Student: Which surface of the target does this antibody Fv cover? The target is a CARD domain-containing protein from Atlantic cod, Gadus morhua.
Target sequence: LADLELRRVRCEFVKTVKISVIRGLLDDLLEQKVFSTEDKDSVMENERSRKDRARCLIDMVIGKGEKASRIMIASMKKKYYDLCSTLGLISSPAGVGELLP
Starting heavy and light variable domains: VH: QVQLVQSGAEVKETGESLNISCKVSGNTSGDDVISWVRQMPGNGLEWMGRIDTRDSYTNYRPSFQGHVTISADKSTSTAYLQWRSLKASDTAMYYCARVYVYQGPIILFLYIFDIWGQGTMVTVSS VL: EIVMTQSPLTLPVTPGAPASISCRSSQSLLFIDGFNYLDWYLQKPGQSPQLLIYLASNRVSGVPDRFSGSGSGTDFTLKISRVEAEDVGVYYCMQSLDDPDFGQGTRLEIK

Computed backbone of the complex, before any changes:
């Protein structure tokens, strides 16, 4: 589950994420209507440190449910591959041609 | 090879506590996500919540939050559904199901119930 | 929470005839990876539910070819090309995009 994945990587995300990535994720989450402008403002204006902004962002996404967490992870995998590698957000081994049950 | 084996049927009275179990057996390492699903007599399926047995992190459907407790014992690969005080409206069939978790480069997320327990019938009389 | 609405609720079918079950969701189930997160389950009489179809149209290994799923967004259909006696049971759609929600079920009966 995407929320479980975000919870697993939370500590390392807070330690390592750059402010530019936080801004990029906020833009994506706003575009996908996961966050309102009020949510984005809470992360950027109500928090002062990079780490506090990272905490606010990831915790807010986890609290919004599985779909919100999926959108965040999808955005990270698309735009911030090196961060995903650092966090251990590695896809499960696909079967041949993503063959599943 | 993986199977979910649930504890036996229960006949209880209102106000009694109850703990039903779901054991994961087979080749699983104990890193499972287990959901509980209620089916009231003559009614459909309702997802109640899930637990990640690695760290006991739980998610509840809001209507079940505070009414039941989902827990797990990692050492025995067993998930539990618990009531502190049963009500007559708790009479139902309860299923556990394993959440198959797949994330790939094409299909980003796949979370399906691929293996189900046999069900535990809980009957609560006044 | 996503409201899942099935129709019909009861579906009597002559053996060998086709069957069609509709499922509608209150929100789009189409995700940005291009997949619809809609699954179909069958609960045969006296049995636990079993997965038939995942991601709208993918049959689970061992499910007969007479079962097919289609649809996108908010409207989905499960079809059985030729109903057999073993197909009797209750069919549930379930959304798997967010925390799961089941439809109310469609009871397939042989007439």
């Amino acid at each position: 589950l995407a929320d479980l994945e975000l919870r697993r990587v939370r500590c390392e995300f807070v330690k390592t994420v750059k402010i530019s990535v936080i801004r990029g994720l906020l833009d994506d989450l706003l575009e996908q209507k996961v966050f309102s402008t009020e949510d984005k403002d809470s992360v950027m204006e109500n928090e002062r440190s990079r780490k506090d902004r990272a905490r606010c962002l990831i915790d807010m996404v986890i609290g919004k449910g599985e779909k919100a967490s999926r959108i965040m992870i999808a955005s990270m995998k698309k735009k911030y591959y090196d961060l995903c590698s650092t966090l251990g957000l590695i896809s499960s081994p696909a079967g041949v041609g993503e063959l599943l049950p | 090879q993986v199977q979910l084996v649930q504890s036996g049927a229960e006949v209880k009275e209102t106000g009694e506590s109850l703990n039903i179990s779901c054991k994961v057996s087979g080749n699983t390492s104990g890193d499972d996500v287990i959901s509980w699903v209620r089916q009231m007599p003559g009614n459909g399926l309702e997802w109640m919540g899930r637990i990640d047995t690695r760290d006991s992190y739980t998610n509840y459907r809001p209507s079940f939050q505070g009414h039941v407790t989902i827990s797990a014992d990692k050492s025995t690969s067993t998930a539990y559904l618990q009531w502190r005080s049963l009500k007559a409206s708790d009479t139902a069939m309860y299923y556990c199901a394993r959440v198959y978790v797949y994330q790939g480069p094409i299909i980003l997320f796949l979370y399906i119930f691929d293996i189900w327990g046999q069900g535990t019938m809980v009957t609560v009389s006044s | 929470e996503i409201v899942m609405t099935q129709s019909p609720l009861t579906l009597p079918v002559t053996p060998g005839a086709p069957a069609s079950i509709s499922c509608r969701s209150s929100q789009s189930l189409l995700f940005i990876d291009g997949f619809n997160y809609l699954d179909w389950y069958l609960q045969k009489p006296g049995q636990s539910p079993q997965l038939l179809i995942y991601l709208a149209s993918n049959r689970v290994s061992g499910v007969p070819d007479r079962f097919s799923g289609s649809g996108s967004g908010t409207d989905f259909t499960l079809k059985i090309s030729r109903v057999e006696a073993e197909d009797v049971g209750v069919y549930y759609c379930m959304q798997s995009l967010d925390d799961p929600d089941f439809g109310q079920g469609t009871r397939l009966e042989i007439k």

Tutor: It covers the N-terminal helix around L1 to R7, a helical stretch from E66 to A74, and parts of the C-terminal tail. Numbering runs sequentially along each chain, and residues with no chain label are the target's. All structures and outcomes here are computed, not measured. Each step is compared with the baseline, the best design so far.

Student: The first step makes heavy-chain Y57→Q and Y102→E. Y57 in CDR-H2 rests on L4 and R7, and Y102 in CDR-H3 on E98 and L100.

Tutor: That is a predicted loss. The binder shifts, glutamine keeps only R7, and glutamate merely grazes the tail. Polar side chains probably replace the rings poorly against leucines, and the new acid may be repelled by E98.

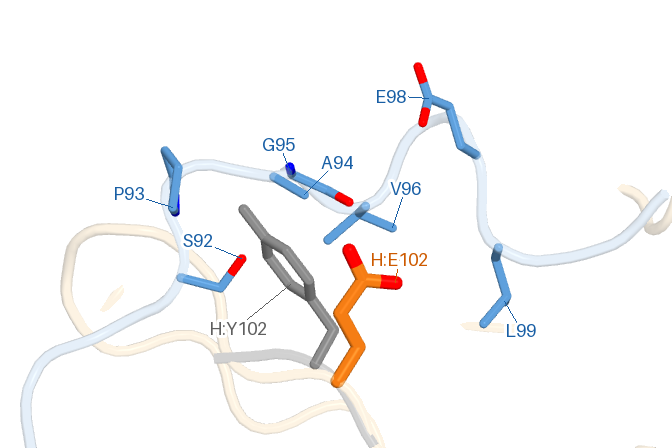
Heavy-chain Y102→E near target G95, V96, E98 and L99, with the old side chain gray, the new one orange and target residues blue. These views use one predicted model apiece and draw its polar contacts as dashes; some don't hold up in repeat predictions, and the text doesn't count them.

Student: Next come heavy-chain Y102→I and Y111→D with light-chain I32→L. Y102 touches the tail and I32 touches A74, while Y111 contacts L1, E66 and R70 and hydrogen-bonds to the A2 backbone.

Tutor: The calculation strongly disfavors them. No reliable pose emerges, so any explanation is tentative, but aspartate would remove a ring bridging two helices and put negative charge near E66.

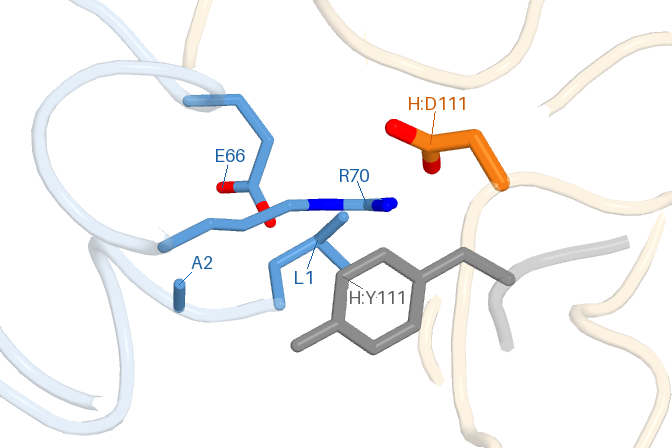
Heavy-chain Y111→D, overlaid on the earlier pose, with target L1, A2, E66 and R70.

Student: What about heavy-chain Y100→R with light-chain Y37→N and D99→F? The old residues meet P101, R70 and, faintly, E66, respectively.

Tutor: They give a predicted loss. Asparagine hydrogen-bonds to R70 and phenylalanine lies against G65 and E66, but arginine finds no steady partner, and heavy-chain N59 loses its bond to D3. The new contacts apparently fail to compensate.

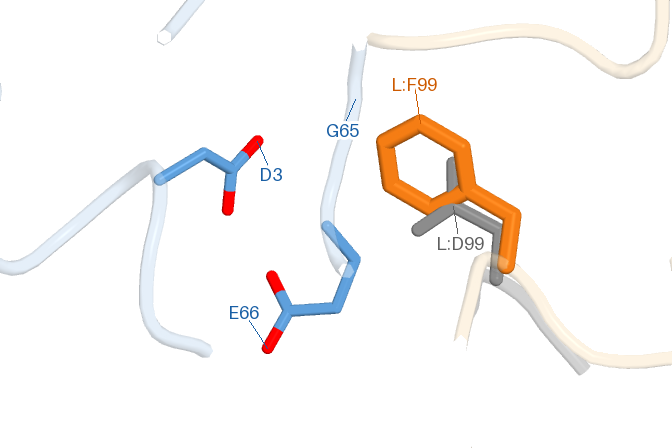
Light-chain D99→F beside target D3, G65 and E66.

Student: And light-chain R59→I and S61→T? Both sit in CDR-L2 and just brush P101.

Tutor: The prediction is essentially unchanged. The replacements also just brush P101, so these positions seem too peripheral to matter much.

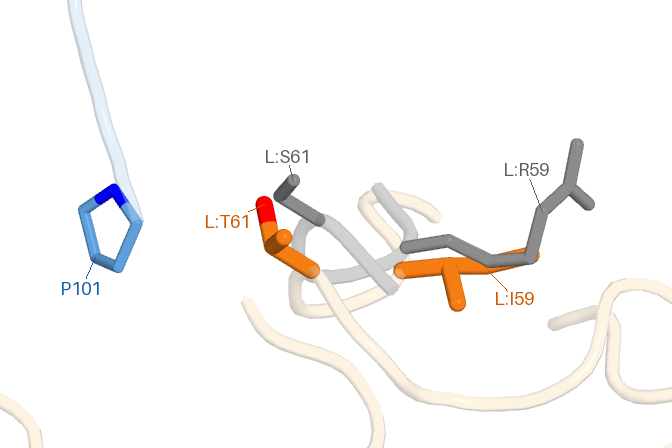
Light-chain S61→T and R59→I near target P101.

Student: Now take heavy-chain I106→Q with light-chain Y37→E and V60→K. I106 touches E98 and bonds to it through the backbone, Y37 leans on R70, and V60 skims P101.

Tutor: It comes out about even, so the starting design remains the baseline. Glutamate forms a salt bridge with R70, but glutamine and lysine make no lasting contact, and light-chain L97 loses its backbone bond to R70. These effects may cancel.

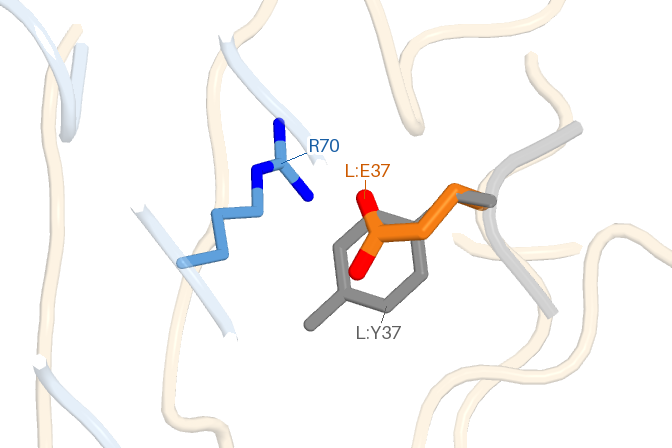
Light-chain Y37→E beside target R70.

Student: How do heavy-chain R50→I and N59→Y fare with light-chain L97→I? R50 touches L1 and salt-bridges D3, N59 hydrogen-bonds to D3, and L97 contacts K67 and, through its backbone, R70.

Tutor: The predicted loss is large, and the complex cannot be placed with confidence. Removing both polar partners of D3 is a plausible cause, though the branched isoleucine might also disturb CDR-L3.

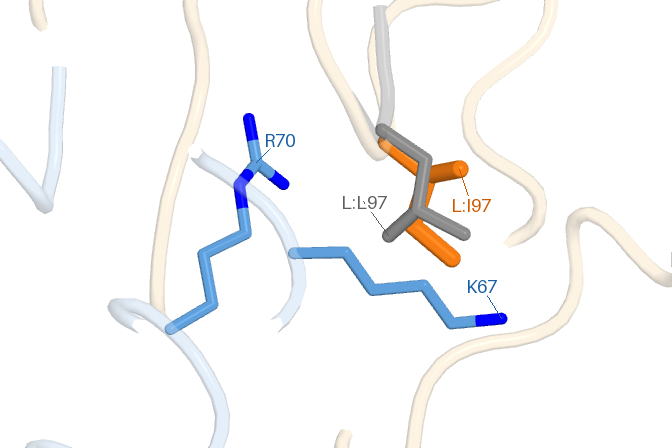
Light-chain L97→I with target K67 and R70.

Student: Consider heavy-chain Q103→R and light-chain S96→F. Q103 pairs backbone to backbone with S92, and the S96 backbone bonds to R70.

Tutor: This pair is favored by the calculation and becomes the baseline. Arginine salt-bridges E5, despite having R8 nearby. Phenylalanine keeps the R70 bond and adds contact with L1. Either the charge pairing or the extra nonpolar cover could be responsible.

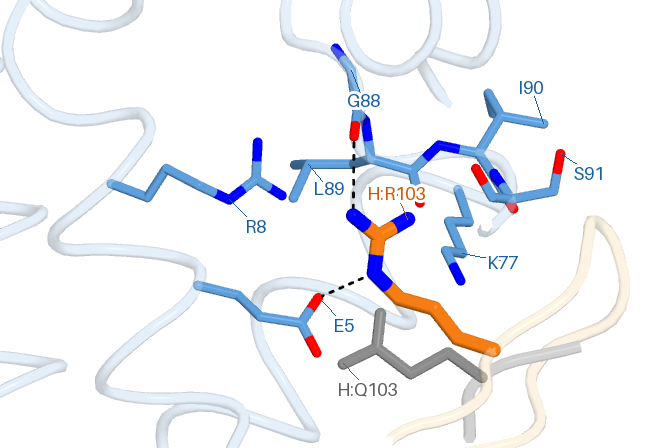
Heavy-chain Q103→R among target E5, R8, K77 and L89.

Student: From there, what about heavy-chain G104→E and Y111→F with light-chain F31→M? The G104 backbone bonds to K77. Y111 now touches L1 and R70 and hydrogen-bonds to A2 and E5, and F31 spans R70, I71 and A74.

Tutor: A predicted loss follows. The K77 bond survives, but phenylalanine, lacking a hydroxyl, makes neither hydrogen bond, and methionine misses A74. That suggests value in the hydroxyl, the light-chain ring, or both.

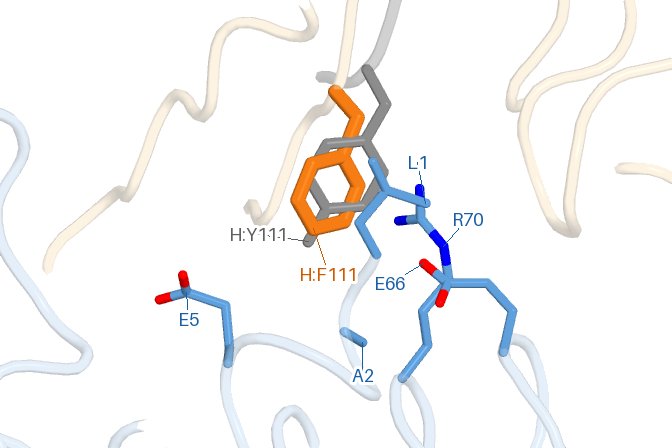
Heavy-chain Y111→F with target L1, A2, E5, E66 and R70.

Student: Another step combines heavy-chain D55→Y, I106→G and L110→I. D55 salt-bridges R7, I106 now grazes K77, and L110 touches L99.

Tutor: It yields a predicted gain, and all three carry forward. Tyrosine has no stable contact, the glycine backbone bonds to K77, and isoleucine meets L100. Heavy-chain R50 also gains a salt bridge to E66. Glycine's flexibility may help the loop settle, and the R7 bridge looks dispensable.

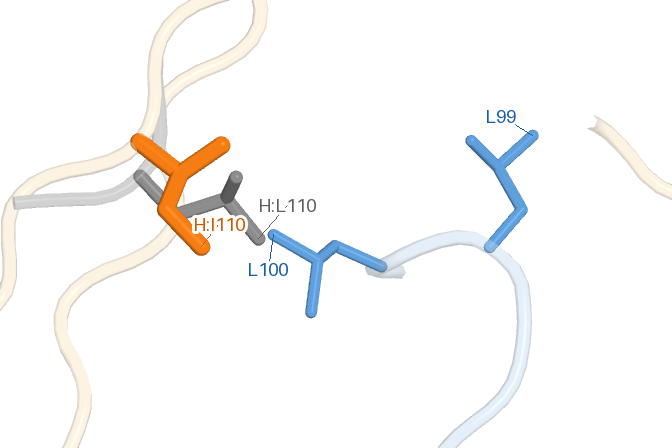
Heavy-chain L110→I near target L99 and L100.

Student: What happens with heavy-chain V33→M and light-chain L97→Y? V33 in CDR-H1 touches L1, and L97 still meets K67 and R70.

Tutor: They are heavily disfavored. Methionine reaches L4 as well as L1, but tyrosine gives up K67. Heavy-chain R50 and Y111 and light-chain D98 all lose their bonds to E66, so the added bulk may unsettle that polar cluster.

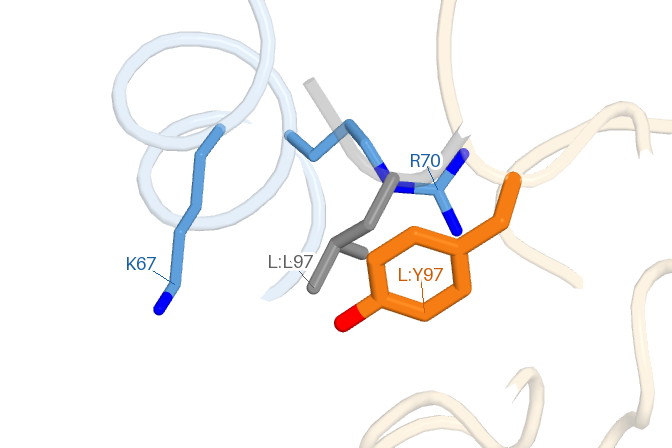
Light-chain L97→Y beside target K67 and R70.

Student: Suppose we take heavy-chain N59→Y and light-chain F31→W. N59 hydrogen-bonds to D3, and F31 covers R70, I71 and A74.

Tutor: The calculation disfavors that. Tyrosine trades the D3 bond for contact with G65, and both tryptophan and its neighbor, light-chain I32, miss A74. Since methionine missed it too, phenylalanine may best match this patch's shape.

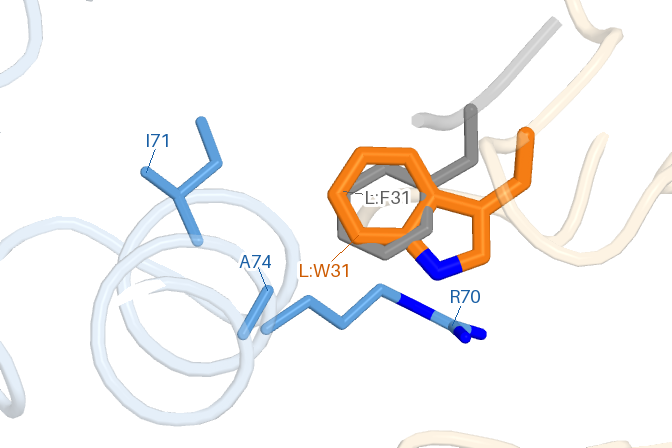
Light-chain F31→W with target R70, I71 and A74.

Student: And heavy-chain Y57→R with light-chain D98→R? Y57 lies on L4 and R7, while D98 touches K67 and hydrogen-bonds to the backbone of E66 and K67.

Tutor: Here the predicted loss is large. The heavy-chain arginine crowds the like-charged R7, the light-chain one loses the backbone bonds, and heavy-chain R50 loses both salt bridges. Aspartate probably suits these residues because it can accept bonds from exposed amides at a helix's start, which arginine's side chain cannot.

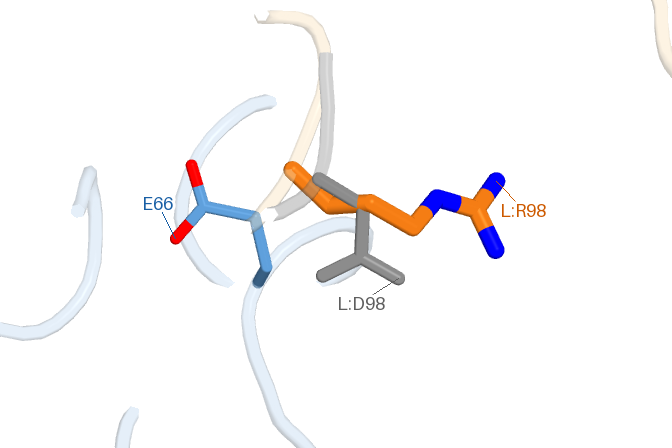
Light-chain D98→R near target E66, with the old binder overlaid on the new pose.

Student: Then there are heavy-chain G106→S and Y111→R. The G106 backbone bonds to K77, and Y111 contacts L1, E66 and R70, hydrogen-bonding to A2 and E66.

Tutor: These amount to a predicted loss. Serine keeps the K77 bond. Arginine salt-bridges E66, but loses the A2 bond and sits close to R70. With opposite charges flanking this position, a neutral, hydrogen-bonding ring seems the better fit.

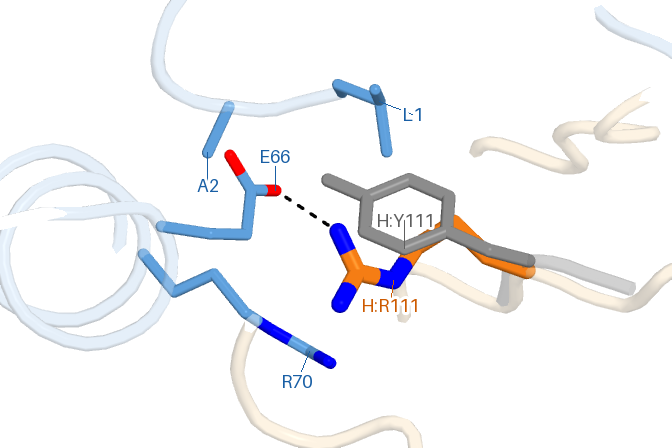
Heavy-chain Y111→R among target L1, A2, E66 and R70.

Student: How about heavy-chain D52→W and Y100→I with light-chain Y54→M? D52 skims L4, Y100 now touches L100, and the framework residue Y54 touches L99 and L100.

Tutor: The combination is disfavored. The pose moves and tryptophan meets L4, E5 and R8, while isoleucine and methionine hold no steady contact. Losing two rings against the tail's leucines may outweigh the new packing.

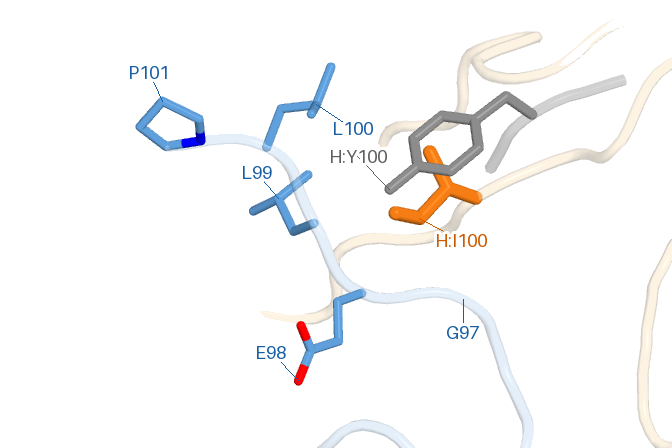
Heavy-chain Y100→I beside the target tail from G97 to P101.

Student: What of heavy-chain Y57→L and light-chain D98→G? Again, Y57 covers L4 and R7, and D98 bonds to the E66 and K67 backbone.

Tutor: The calculation shows a large loss. Leucine keeps both of tyrosine's partners, whereas glycine scarcely reaches E66 and K67. This points toward the missing aspartate, although the pairing prevents a firm assignment.

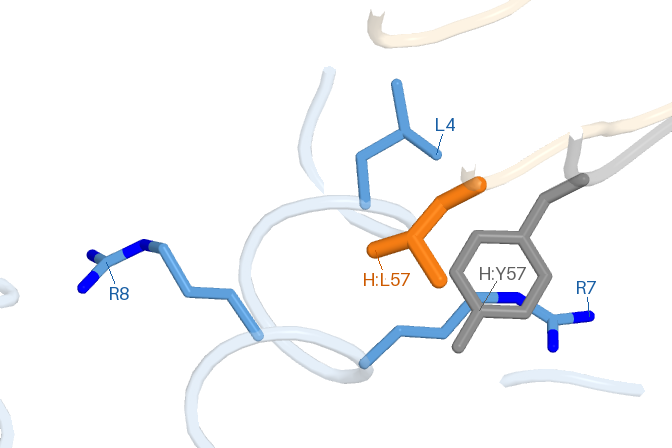
Heavy-chain Y57→L with target L4, R7 and R8.

Student: Take heavy-chain Y57→R with light-chain F31→L and L97→R. Y57 meets L4 and R7, F31 the patch from R70 to A74, and L97 meets K67 and R70.

Tutor: That set is strongly disfavored, leaving no trustworthy pose. Both arginines would face positively charged target residues, so repulsion is a reasonable guess.

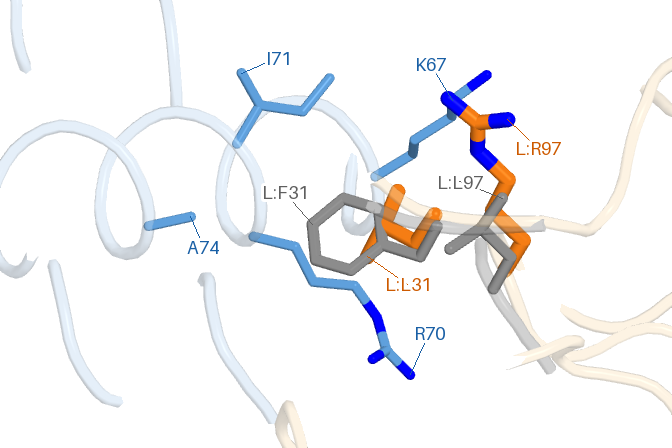
Light-chain L97→R and F31→L, overlaid on the earlier pose, with target K67, R70, I71 and A74.

Student: And heavy-chain D52→R and I110→M? D52 lightly touches L4, and I110 rests on L100.

Tutor: The result is a predicted loss. Arginine lies against L4 and methionine keeps L100, with some reshuffling along the tail. The contacts offer no clear explanation.

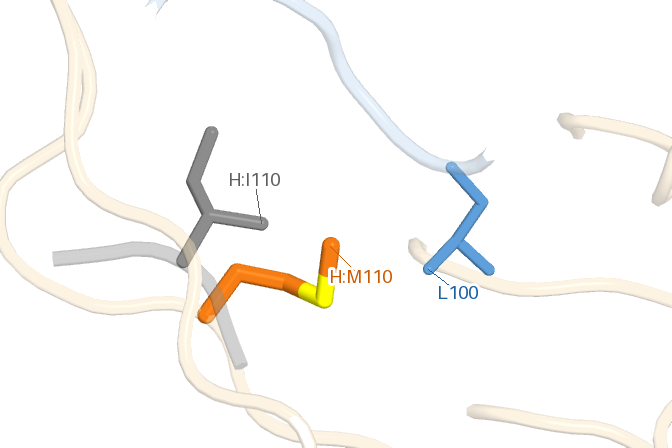
Heavy-chain I110→M beside target L100.

Student: What about heavy-chain Y102→F, R103→T and F109→Y? Y102 touches L100, R103 salt-bridges E5 near R8, and F109 contacts E5 and I73, with a backbone bond to R70.

Tutor: They bring a predicted gain and form the new baseline. Phenylalanine rests on G97, and threonine pairs with G97 backbone to backbone. Tyrosine keeps I73 and the R70 bond while reaching A2 and P93. A better-seated tail and relief from R8 repulsion may outweigh the lost E5 bridge.

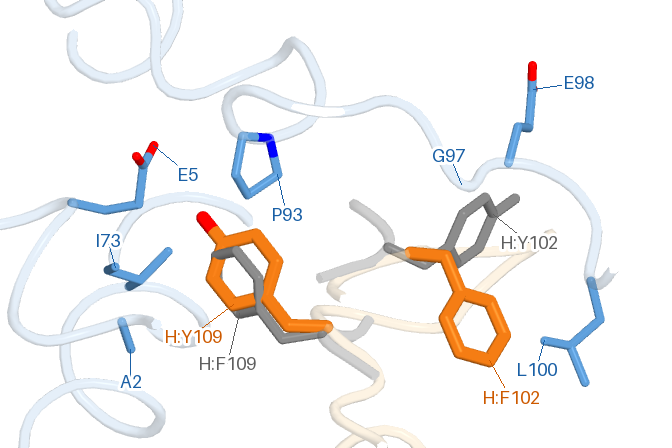
Heavy-chain F109→Y and Y102→F with target A2, E5, I73, P93 and G97.

Student: Which design is best overall?

Tutor: This last one, with a confidently modelled interface and a large predicted gain over the start. It carries heavy-chain D55→Y, Y102→F, Q103→T, I106→G, F109→Y and L110→I, plus light-chain S96→F.
Final sequences: VH: QVQLVQSGAEVKETGESLNISCKVSGNTSGDDVISWVRQMPGNGLEWMGRIDTRYSYTNYRPSFQGHVTISADKSTSTAYLQWRSLKASDTAMYYCARVYVFTGPGILYIYIFDIWGQGTMVTVSS VL: EIVMTQSPLTLPVTPGAPASISCRSSQSLLFIDGFNYLDWYLQKPGQSPQLLIYLASNRVSGVPDRFSGSGSGTDFTLKISRVEAEDVGVYYCMQFLDDPDFGQGTRLEIK

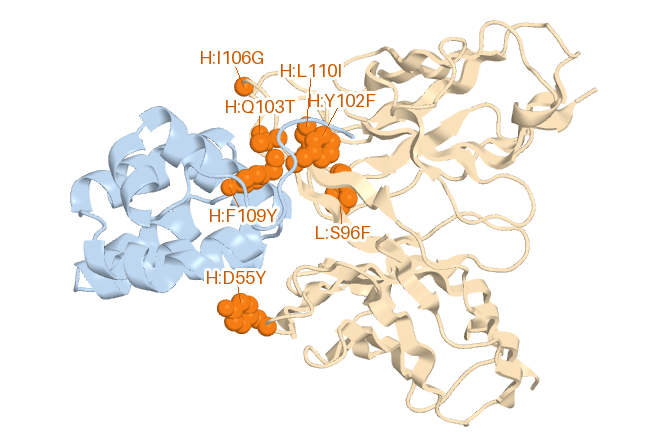
The final complex, with the target pale blue, the binder pale orange and side chains that differ from the start as orange spheres.

Student: So what does this target want from a binder?

Tutor: Substitutions came in groups, so individual roles are inferred. At the N-terminal helix, the predictions favor heavy-chain V33 against L1, Y57 over L4 and R7, and N59 bonding to D3. Two heavy-chain residues link that helix to E66: the positive R50, which pairs with D3 and E66, and Y111, which supplies both a ring and a hydroxyl.

Along the other helix, they favor light-chain aspartate at 98 for the E66 and K67 backbone, leucine at 97 against K67, and phenylalanine at 31 over I71 and A74. R70 is held by backbone bonds from light-chain F96 and L97 and heavy-chain Y109. For the tail, they favor aromatic rings at heavy-chain 100, 102 and 109, with T103 pairing to G97.

The calculations argue against positive charge facing R7, K67 or R70, extra bulk near the E66 cluster, and removing the partners of D3. A new salt bridge alone does not ensure a predicted gain.